The target is a PilZ domain-containing protein from Desulfoluna, or possibly one domain of it: MLDTILVKEDLQAFITCPSCHRVKEQDVSTFMGVECHVKIRCRCSCGHSFHVQLERRQFLRKDVSLPVVCKIEERGYRLSGTVTDLSQSGLRVRLVTSVPLEVGMRVDLSFHLDDRDHSLVEKFGTIRSISDLEVGMAFDSTQHYGKLGLYIEFH

The starting binder is a nanobody, numbered sequentially along its chain: EVQLVESGGGLVQPGGSLRLSCAASGRGFGTYDVGWFRQAPGKGRELVASISNDWGIEYYPDSVEGRFTISRDNAKRMVYLQMNSLRAEDTAVYYCAAWRRIAPGRYQYYWGQGTQVTVSS

Predicted structure:
């Protein structure tokens, strides 16, 4: 039976060795892409090896169709696309054209909501998955104030 | 800054094995998480194995679990990927990567140039 560890909202996990009971705080953002559960193998400094399952809270994904501009300063890219789903933890963008992208790149996102006011959203995300023209990104924080937070929760 | 050079790619038959190596240079190799990504033509890069700098936490996606094994040797500044039971769908350019946190939720990645793995009869 695999022990399950709940991942905190900041993508930190507290992993306890079942043999020596040492605790490690581990940033798991590189493993947890868009997935809600991931199995990992750990090797404690005491020599004990074990597996755990990481679980994080699955946020409701809202299907949307919102034009977006993605800027990637480290490559000088300015890309157009459509936000196709949106949640508190991130979003997915379908790009107009395929370009060389890498997991871990920081993206400056700019798009308007389809609410009454056509509210402007400017957020930073980090690329977590790439499949053809589809790019999944995680926001730097799951805490959103103002129009975006209300949009995700109520719209 | 760390520089990474991969080797060990090649042509192999289905069911065969390869061991990829990655030599790191520069400061602080032991403070980086390291891993292997692959990219098939027309696809994005995908993570296929990673190992953390502390506790040696290993991750593998389901597509390679049980077939691929990552390891690292910090004294020699080497990262290895043992690939067994290779399949045609494993054909890709394989990239060694090293990364570390530069801010909450953000990582700086360093990439090798890649080594070709081709699995075919």
């Amino acid at each position: 039976m695999l022990d399950t560890i709940l991942v905190k909202e900041d993508l930190q996990a507290f992993i306890t060795c079942p043999s020596c009971h040492r605790v490690k705080e581990q940033d798991v953002s590189t493993f947890m892409g868009v997935e809600c559960h991931v199995k990992i193998r750990c090797r404690c400094s005491c020599g004990h090896s074990f597996h755990v399952q990481l679980e994080r809270r699955q946020f409701l994904r809202k299907d949307v169709s919102l034009p977006v501009v993605c800027k990637i300063e480290e490559r000088g890219y300015r890309l157009s696309g459509t936000v196709t789903d949106l949640s508190q933890s991130g979003l997915r963008v379908r790009l107009v054209t395929s370009v060389p992208l890498e997991v871990g790149m920081r993206v400056d996102l700019s798009f308007h909501l389809d609410d009454r006011d056509h509210s402007l959203v400017e957020k930073f995300g980090t690329i977590r998955s790439i499949s053809d023209l589809e790019v999944g990104m995680a926001f730097d924080s799951t805490q959103h104030y103002g129009k975006l937070g209300l949009y995700i929760e109520f719209h | 800054e760390v520089q990474l050079v991969e080797s060990g790619g090649g042509l192999v038959q289905p069911g065969g094995s390869l061991r990829l190596s990655c030599a790191a240079s520069g400061r602080g190799f032991g403070t980086y998480d390291v891993g292997w990504f692959r990219q098939a033509p027309g696809k994005g890069r995908e993570l296929v194995a990673s190992i953390s700098n502390d506790w040696g936490i290993e991750y593998y996606p389901d597509s390679v679990e049980g077939r691929f094994t990552i390891s690292r040797d910090n004294a020699k500044r080497m990262v290895y990927l043992q690939m067994n039971s290779l399949r045609a769908e494993d054909t890709a350019v394989y990239y060694c990567a090293a990364w570390r946190r530069i801010a909450p939720g953000r990582y700086q990645y360093y990439w090798g140039q890649g080594t070709q793995v081709t699995v075919s009869s």

The site is mostly β-strand, with adjoining loops. The nanobody's CDR2 lies along the target strand containing Arg41 and Arg43, making backbone hydrogen bonds and setting Trp55, Ile57 and Tyr59 against a largely hydrophobic surface. CDR3 reaches the more polar region around target Asp27 and Thr30. Every structure and binding effect here comes from prediction, and none from measurement. Each mutant is compared with the reference, the best design up to that point, and mutations always refer to the nanobody.

Y59R replaces a CDR2 tyrosine that rests against target Phe31 and Val38. Predicted binding is essentially unchanged, and the starting design remains the reference. The arginine still contacts Val38 and now hydrogen-bonds to the backbone of Phe31, which may make up for the lost ring.

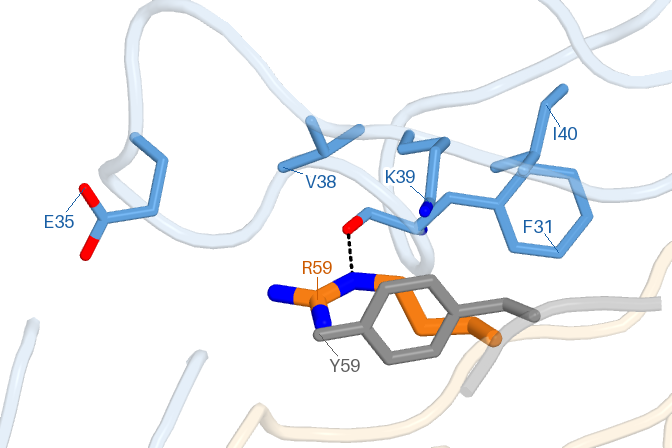
Y59R near target Phe31, Val38 and Ile40, with the old side chain gray, the new one orange and target residues blue. Dashes in these pictures mark polar contacts in a single prediction; a bond that most other predictions lack is treated as absent in the text.

R101D and Y109R come together in CDR3, where Arg101 grazes target Gln12 and Asp27, and Tyr109 grazes target Thr30, Val103 and Gly104. The pair is predicted to weaken binding and is dropped. The mutant cannot be placed reliably on the target. An aspartate near Asp27 could be repelled, but either mutation might be responsible.

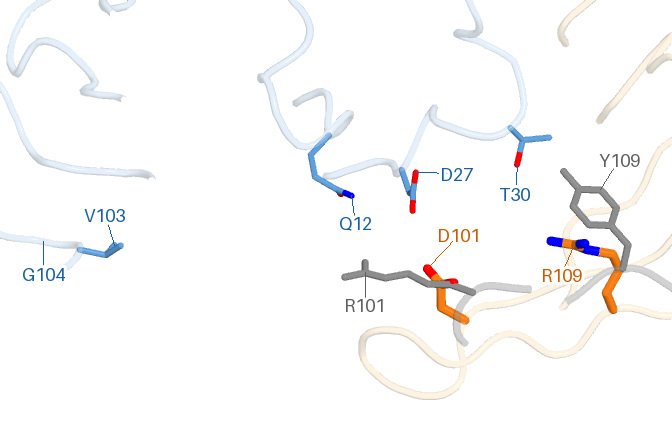
R101D and Y109R with target Gln12, Asp27, Thr30, Val103 and Gly104.

I57Y changes a CDR2 residue nestled among target Gln26, Phe31, Ile40 and Cys42. Binding is predicted to weaken, so the isoleucine stays. There is no trustworthy pose to inspect, though a tyrosine may simply be too large for the space.

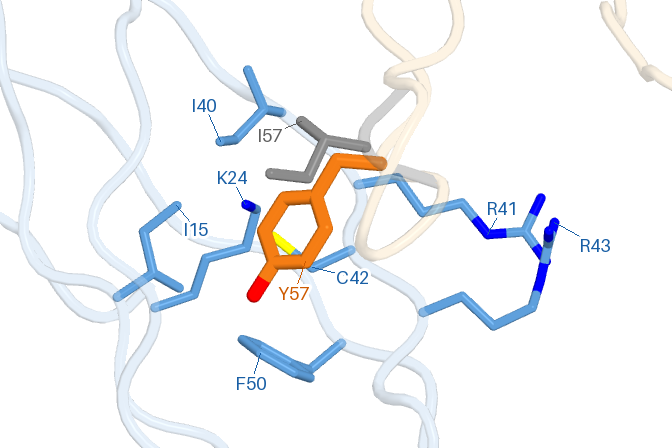
I57Y, laid onto the earlier pose, with target Lys24, Ile40, Cys42 and Phe50.

I57L puts an isomer of isoleucine at that same position, facing the same target residues. It makes no real difference to predicted binding and is not adopted. Its pose is also uncertain, so I would infer only that a similarly sized aliphatic side chain is tolerated better than a bulky ring.

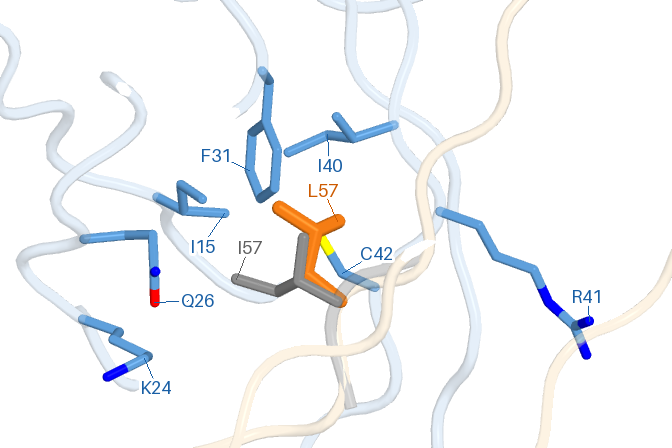
I57L, laid onto the earlier pose, with target Gln26, Phe31, Ile40 and Cys42.

Y109G removes the side chain that lightly brushes target Thr30, Val103 and Gly104. This is predicted to weaken binding, and the reference stands. The model settles on no clear pose. Such faint contacts hardly explain the loss; perhaps the tyrosine supports CDR3, which a glycine would leave more flexible.

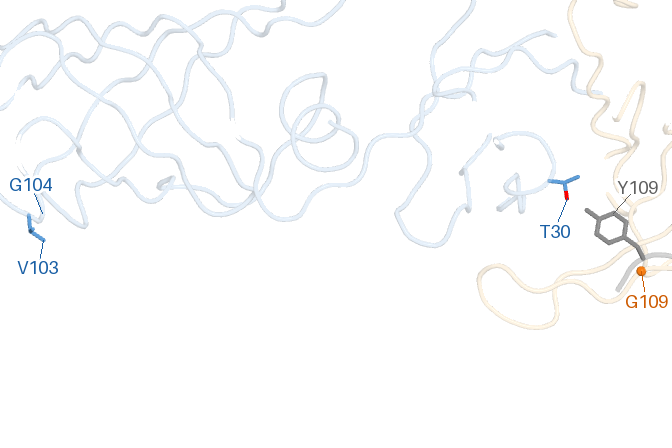
Y109G beside target Thr30, Val103 and Gly104.

R106Q neutralizes a CDR3 arginine lying close to a like charge, the target's own Arg106. Predicted binding stays about level, and the arginine is retained. The glutamine only just reaches target Asp140, while nanobody Ile57 loses contact with target Phe31. The apparent repulsion may have cost little to begin with.

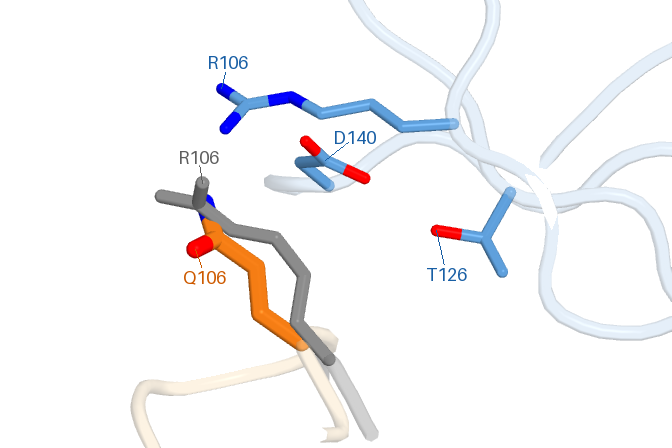
R106Q with target Arg106, Thr126 and Asp140.

I51L and E58H both fall in CDR2. Ile51 has only a glancing contact with target Arg43, whereas Glu58 lies against Arg41, pairs with its backbone and forms salt bridges to both arginines. Together the mutations are predicted to weaken binding, and neither is kept. The pose is too uncertain to read. Losing an acid beside these arginines is a plausible cause, but the leucine cannot be excluded.

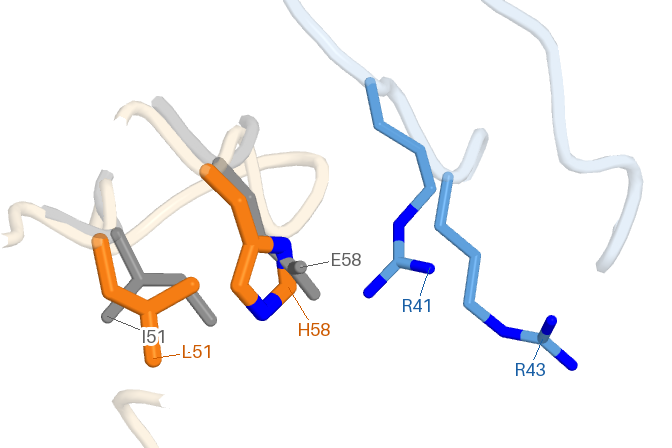
I51L and E58H with target Arg41 and Arg43.

Y109F takes just the hydroxyl off the tyrosine near target Thr30, Val103 and Gly104. Binding is predicted to hold steady, leaving the reference as it is. The phenylalanine skims target Glu102 and Val103. Elsewhere, nanobody Arg45 and Glu58 lose their salt bridges to target Glu102 and Arg43, respectively, and Ile57 leaves target Phe31. Set beside the glycine mutant, this suggests that the ring matters more than the hydroxyl.

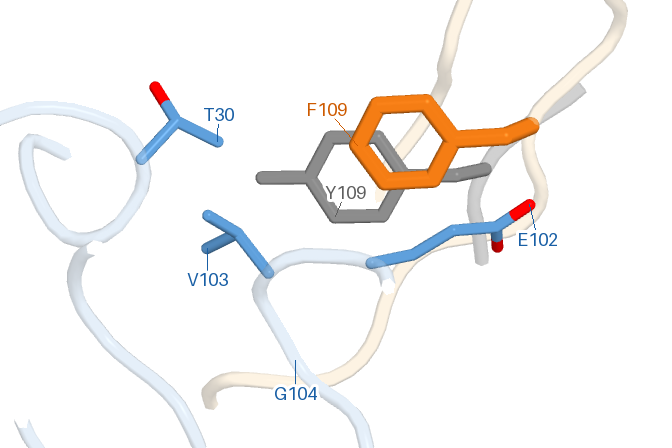
Y109F with target Thr30, Glu102, Val103 and Gly104.

W99H alters a CDR3 tryptophan that leans on target Thr30. It is predicted to strengthen binding and becomes the reference. The histidine hydrogen-bonds to Thr30, nanobody Asp33 gains a hydrogen bond to target Gln26, and framework Leu47 settles against target Thr30 and Phe31. The Arg45, Glu58 and Ile57 contacts lost with Y109F disappear here too. A smaller, polar ring may let the nanobody sit more snugly around the Thr30 loop.

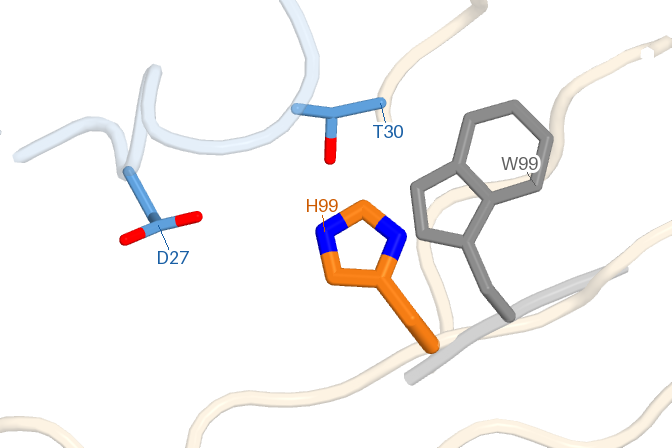
W99H with target Asp27 and Thr30.

G56N adds a side chain in CDR2, where the glycine is only marginally in contact with target Arg41 and Arg43. Stronger binding is predicted, and the new reference carries both His99 and Asn56. The asparagine makes equally slight contact with those arginines, so the contacts do not explain the gain. It might steady the CDR2 turn, since asparagine accepts some backbone conformations typical of glycine.

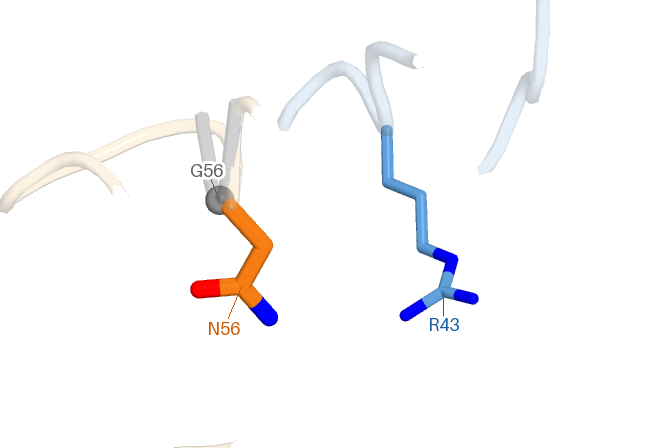
G56N near target Arg43, with the old binder laid onto the new pose.

Y59P replaces the tyrosine that now covers target Phe31, Val38 and Ile40. The mutation is predicted to weaken binding sharply and is discarded. No dependable pose emerges. Since arginine was tolerated here, losing the aromatic ring is unlikely to be the whole story. Proline has little reach and no backbone NH, and it probably distorts the strand next to Glu58.

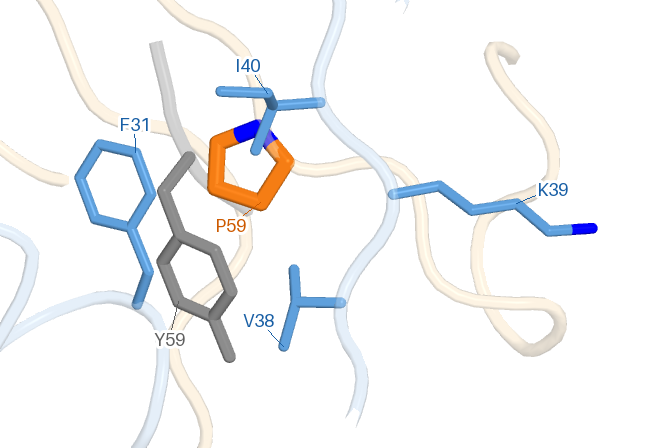
Y59P with target Phe31, Val38, Lys39 and Ile40.

R106L puts a hydrophobic side chain in place of the arginine still close to target Arg106. Predicted binding weakens, so the reference is unchanged. The leucine does contact that target arginine, and nanobody His99 presses closer to target Thr30, so the contacts offer no obvious reason. With glutamine having been neutral, this position in charged surroundings may prefer a polar residue.

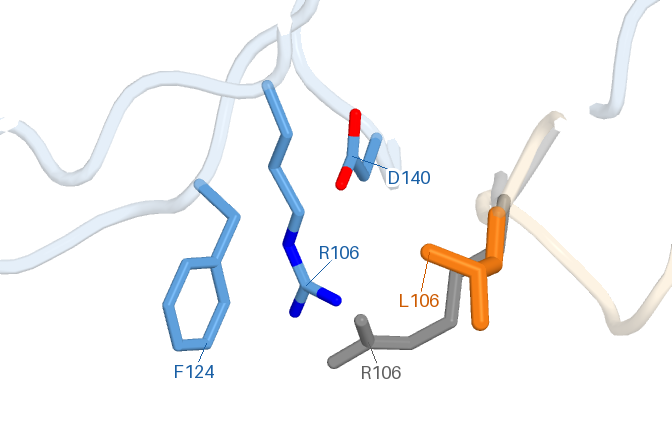
R106L with target Arg106, Phe124 and Asp140.

H99W restores the tryptophan where histidine hydrogen-bonds to target Thr30, while Y107N replaces a tyrosine that lies against and hydrogen-bonds to target Asp27. The combination is predicted to strengthen binding and takes over as the reference, with Asn56 retained. Trp99 now both contacts and hydrogen-bonds to Thr30, and Asn107 hydrogen-bonds to target Ser29 and Thr30. At the CDR3 tip, Pro104 meets target Asp10 and Gln12, and Gly105 pairs with the Asp10 backbone. Nanobody Arg101 gives up its salt bridge to Asp10 and its packing against Gln12. The loop seems to have found a better seat, though neither mutation can be credited alone. The earlier advantage of histidine may depend on its neighbors.

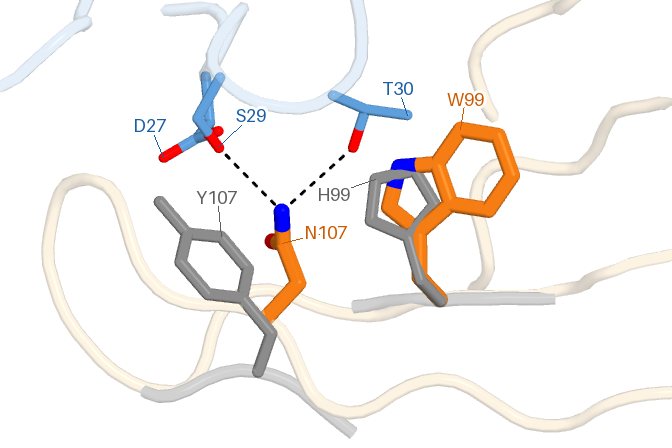
H99W and Y107N with target Asp27, Ser29 and Thr30, the old binder laid onto the new pose.

W55Y and W99M replace tryptophans in CDR2 and CDR3. Trp55 contacts target Ile15, Arg22, Val23, Lys24, Arg43, Cys44 and Phe50 and pairs with the Arg43 backbone, while Trp99 holds Thr30. The prediction is weaker binding, and both tryptophans stay. The pose shifts, leaving Tyr55 just within reach of Arg43 and Met99 against Thr30 without a hydrogen bond. Nanobody Asp33 moves from target Gln26 to Thr30 and Ser52 meets Phe31, but Leu47 loses its hold on that loop. I suspect the loss of the broad Trp55 contact, although the mutations are not tested separately.

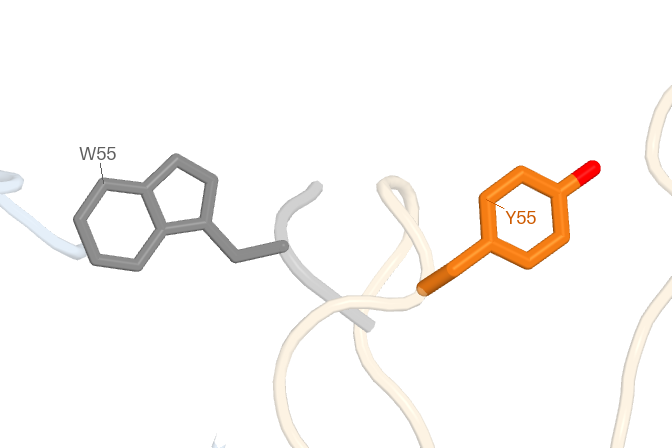
W55Y, with the old binder laid onto the new pose and no target residue close enough to be drawn.

G105L and N107I make CDR3 more hydrophobic. The Gly105 backbone hydrogen-bonds to target Asp10, Asp27 and Arg128, and Asn107 bonds to Ser29 and Thr30. This mutant is predicted to weaken binding and is set aside. Those hydrogen bonds vanish: Leu105 lies against target Asp10 and Asp140, and Ile107 only skirts Asp27 and Ser29. Nanobody Pro104 lifts off the target, and Arg101 swaps its salt bridge from target Glu25 to Asp27. Nonpolar side chains probably suit this polar patch poorly, though the share of each is unknown.

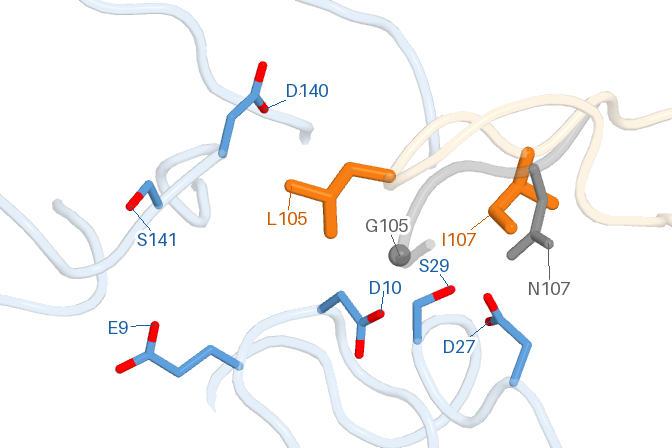
G105L and N107I with target Asp10, Asp27, Ser29 and Asp140, the old binder laid onto the new pose.

G105D changes only the glycine whose backbone bonds to target Asp10, Asp27 and Arg128. Binding is predicted to weaken, and the glycine is kept. The aspartate sits against target Asp140, a like charge, and the backbone bonds are gone. Nanobody Pro104 again comes away, while Arg101 trades target Glu25 for Asp10 and Asn107 gains a hydrogen bond to Asp27. Repulsion may contribute, but the leucine-containing mutant loses the same backbone bonds, suggesting that this close approach leaves little room for a side chain.

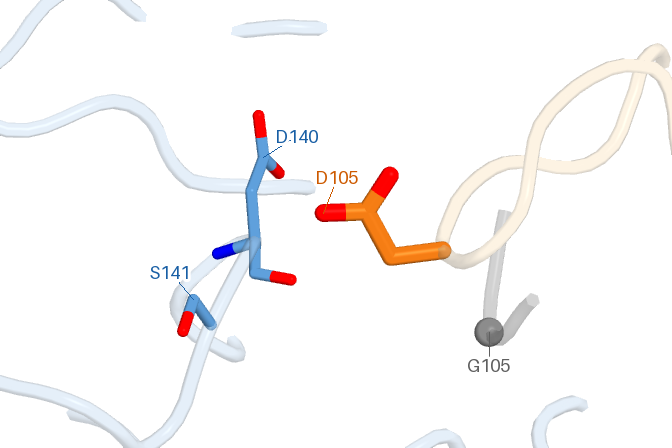
G105D near target Asp140 and Ser141, with the old binder laid onto the new pose.

The best design overall differs from the start by G56N and Y107N, position 99 having returned to tryptophan. It is predicted to bind far more strongly than the starting nanobody, with moderate confidence in the modelled interface.

Its sequence is: EVQLVESGGGLVQPGGSLRLSCAASGRGFGTYDVGWFRQAPGKGRELVASISNDWNIEYYPDSVEGRFTISRDNAKRMVYLQMNSLRAEDTAVYYCAAWRRIAPGRNQYYWGQGTQVTVSS

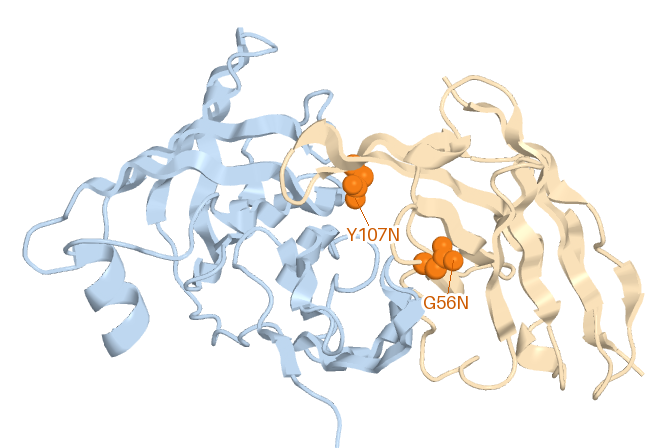
The final complex, with the target pale blue, the nanobody pale orange and the side chains that differ from the start as orange spheres.

Against this target, the predictions favor a CDR2 that pairs with the backbone of target Arg41 and Arg43. It should present a broad aromatic, Trp55, toward target Ile15 and Phe50, a medium aliphatic at 57 against Ile40 and Cys42, and probably an acid at 58 for Arg41. Asparagine is preferred to glycine at 56, and position 59 accepts tyrosine or arginine over target Val38.

Around target Ser29 and Thr30, the favored arrangement combines a hydrogen-bonding ring at 99, a small polar asparagine at 107 and an aromatic at 109, supported by nanobody Asp33 and Leu47. The CDR3 tip does best with Gly105 bringing its backbone up to target Asp10, a polar residue at 106 and Arg101 facing the nearby acids. The predictions argue against a bulky ring at 57, glycine at 109, an acid at 105, hydrophobic substitutions along 105 to 107 and, most strongly, proline at 59.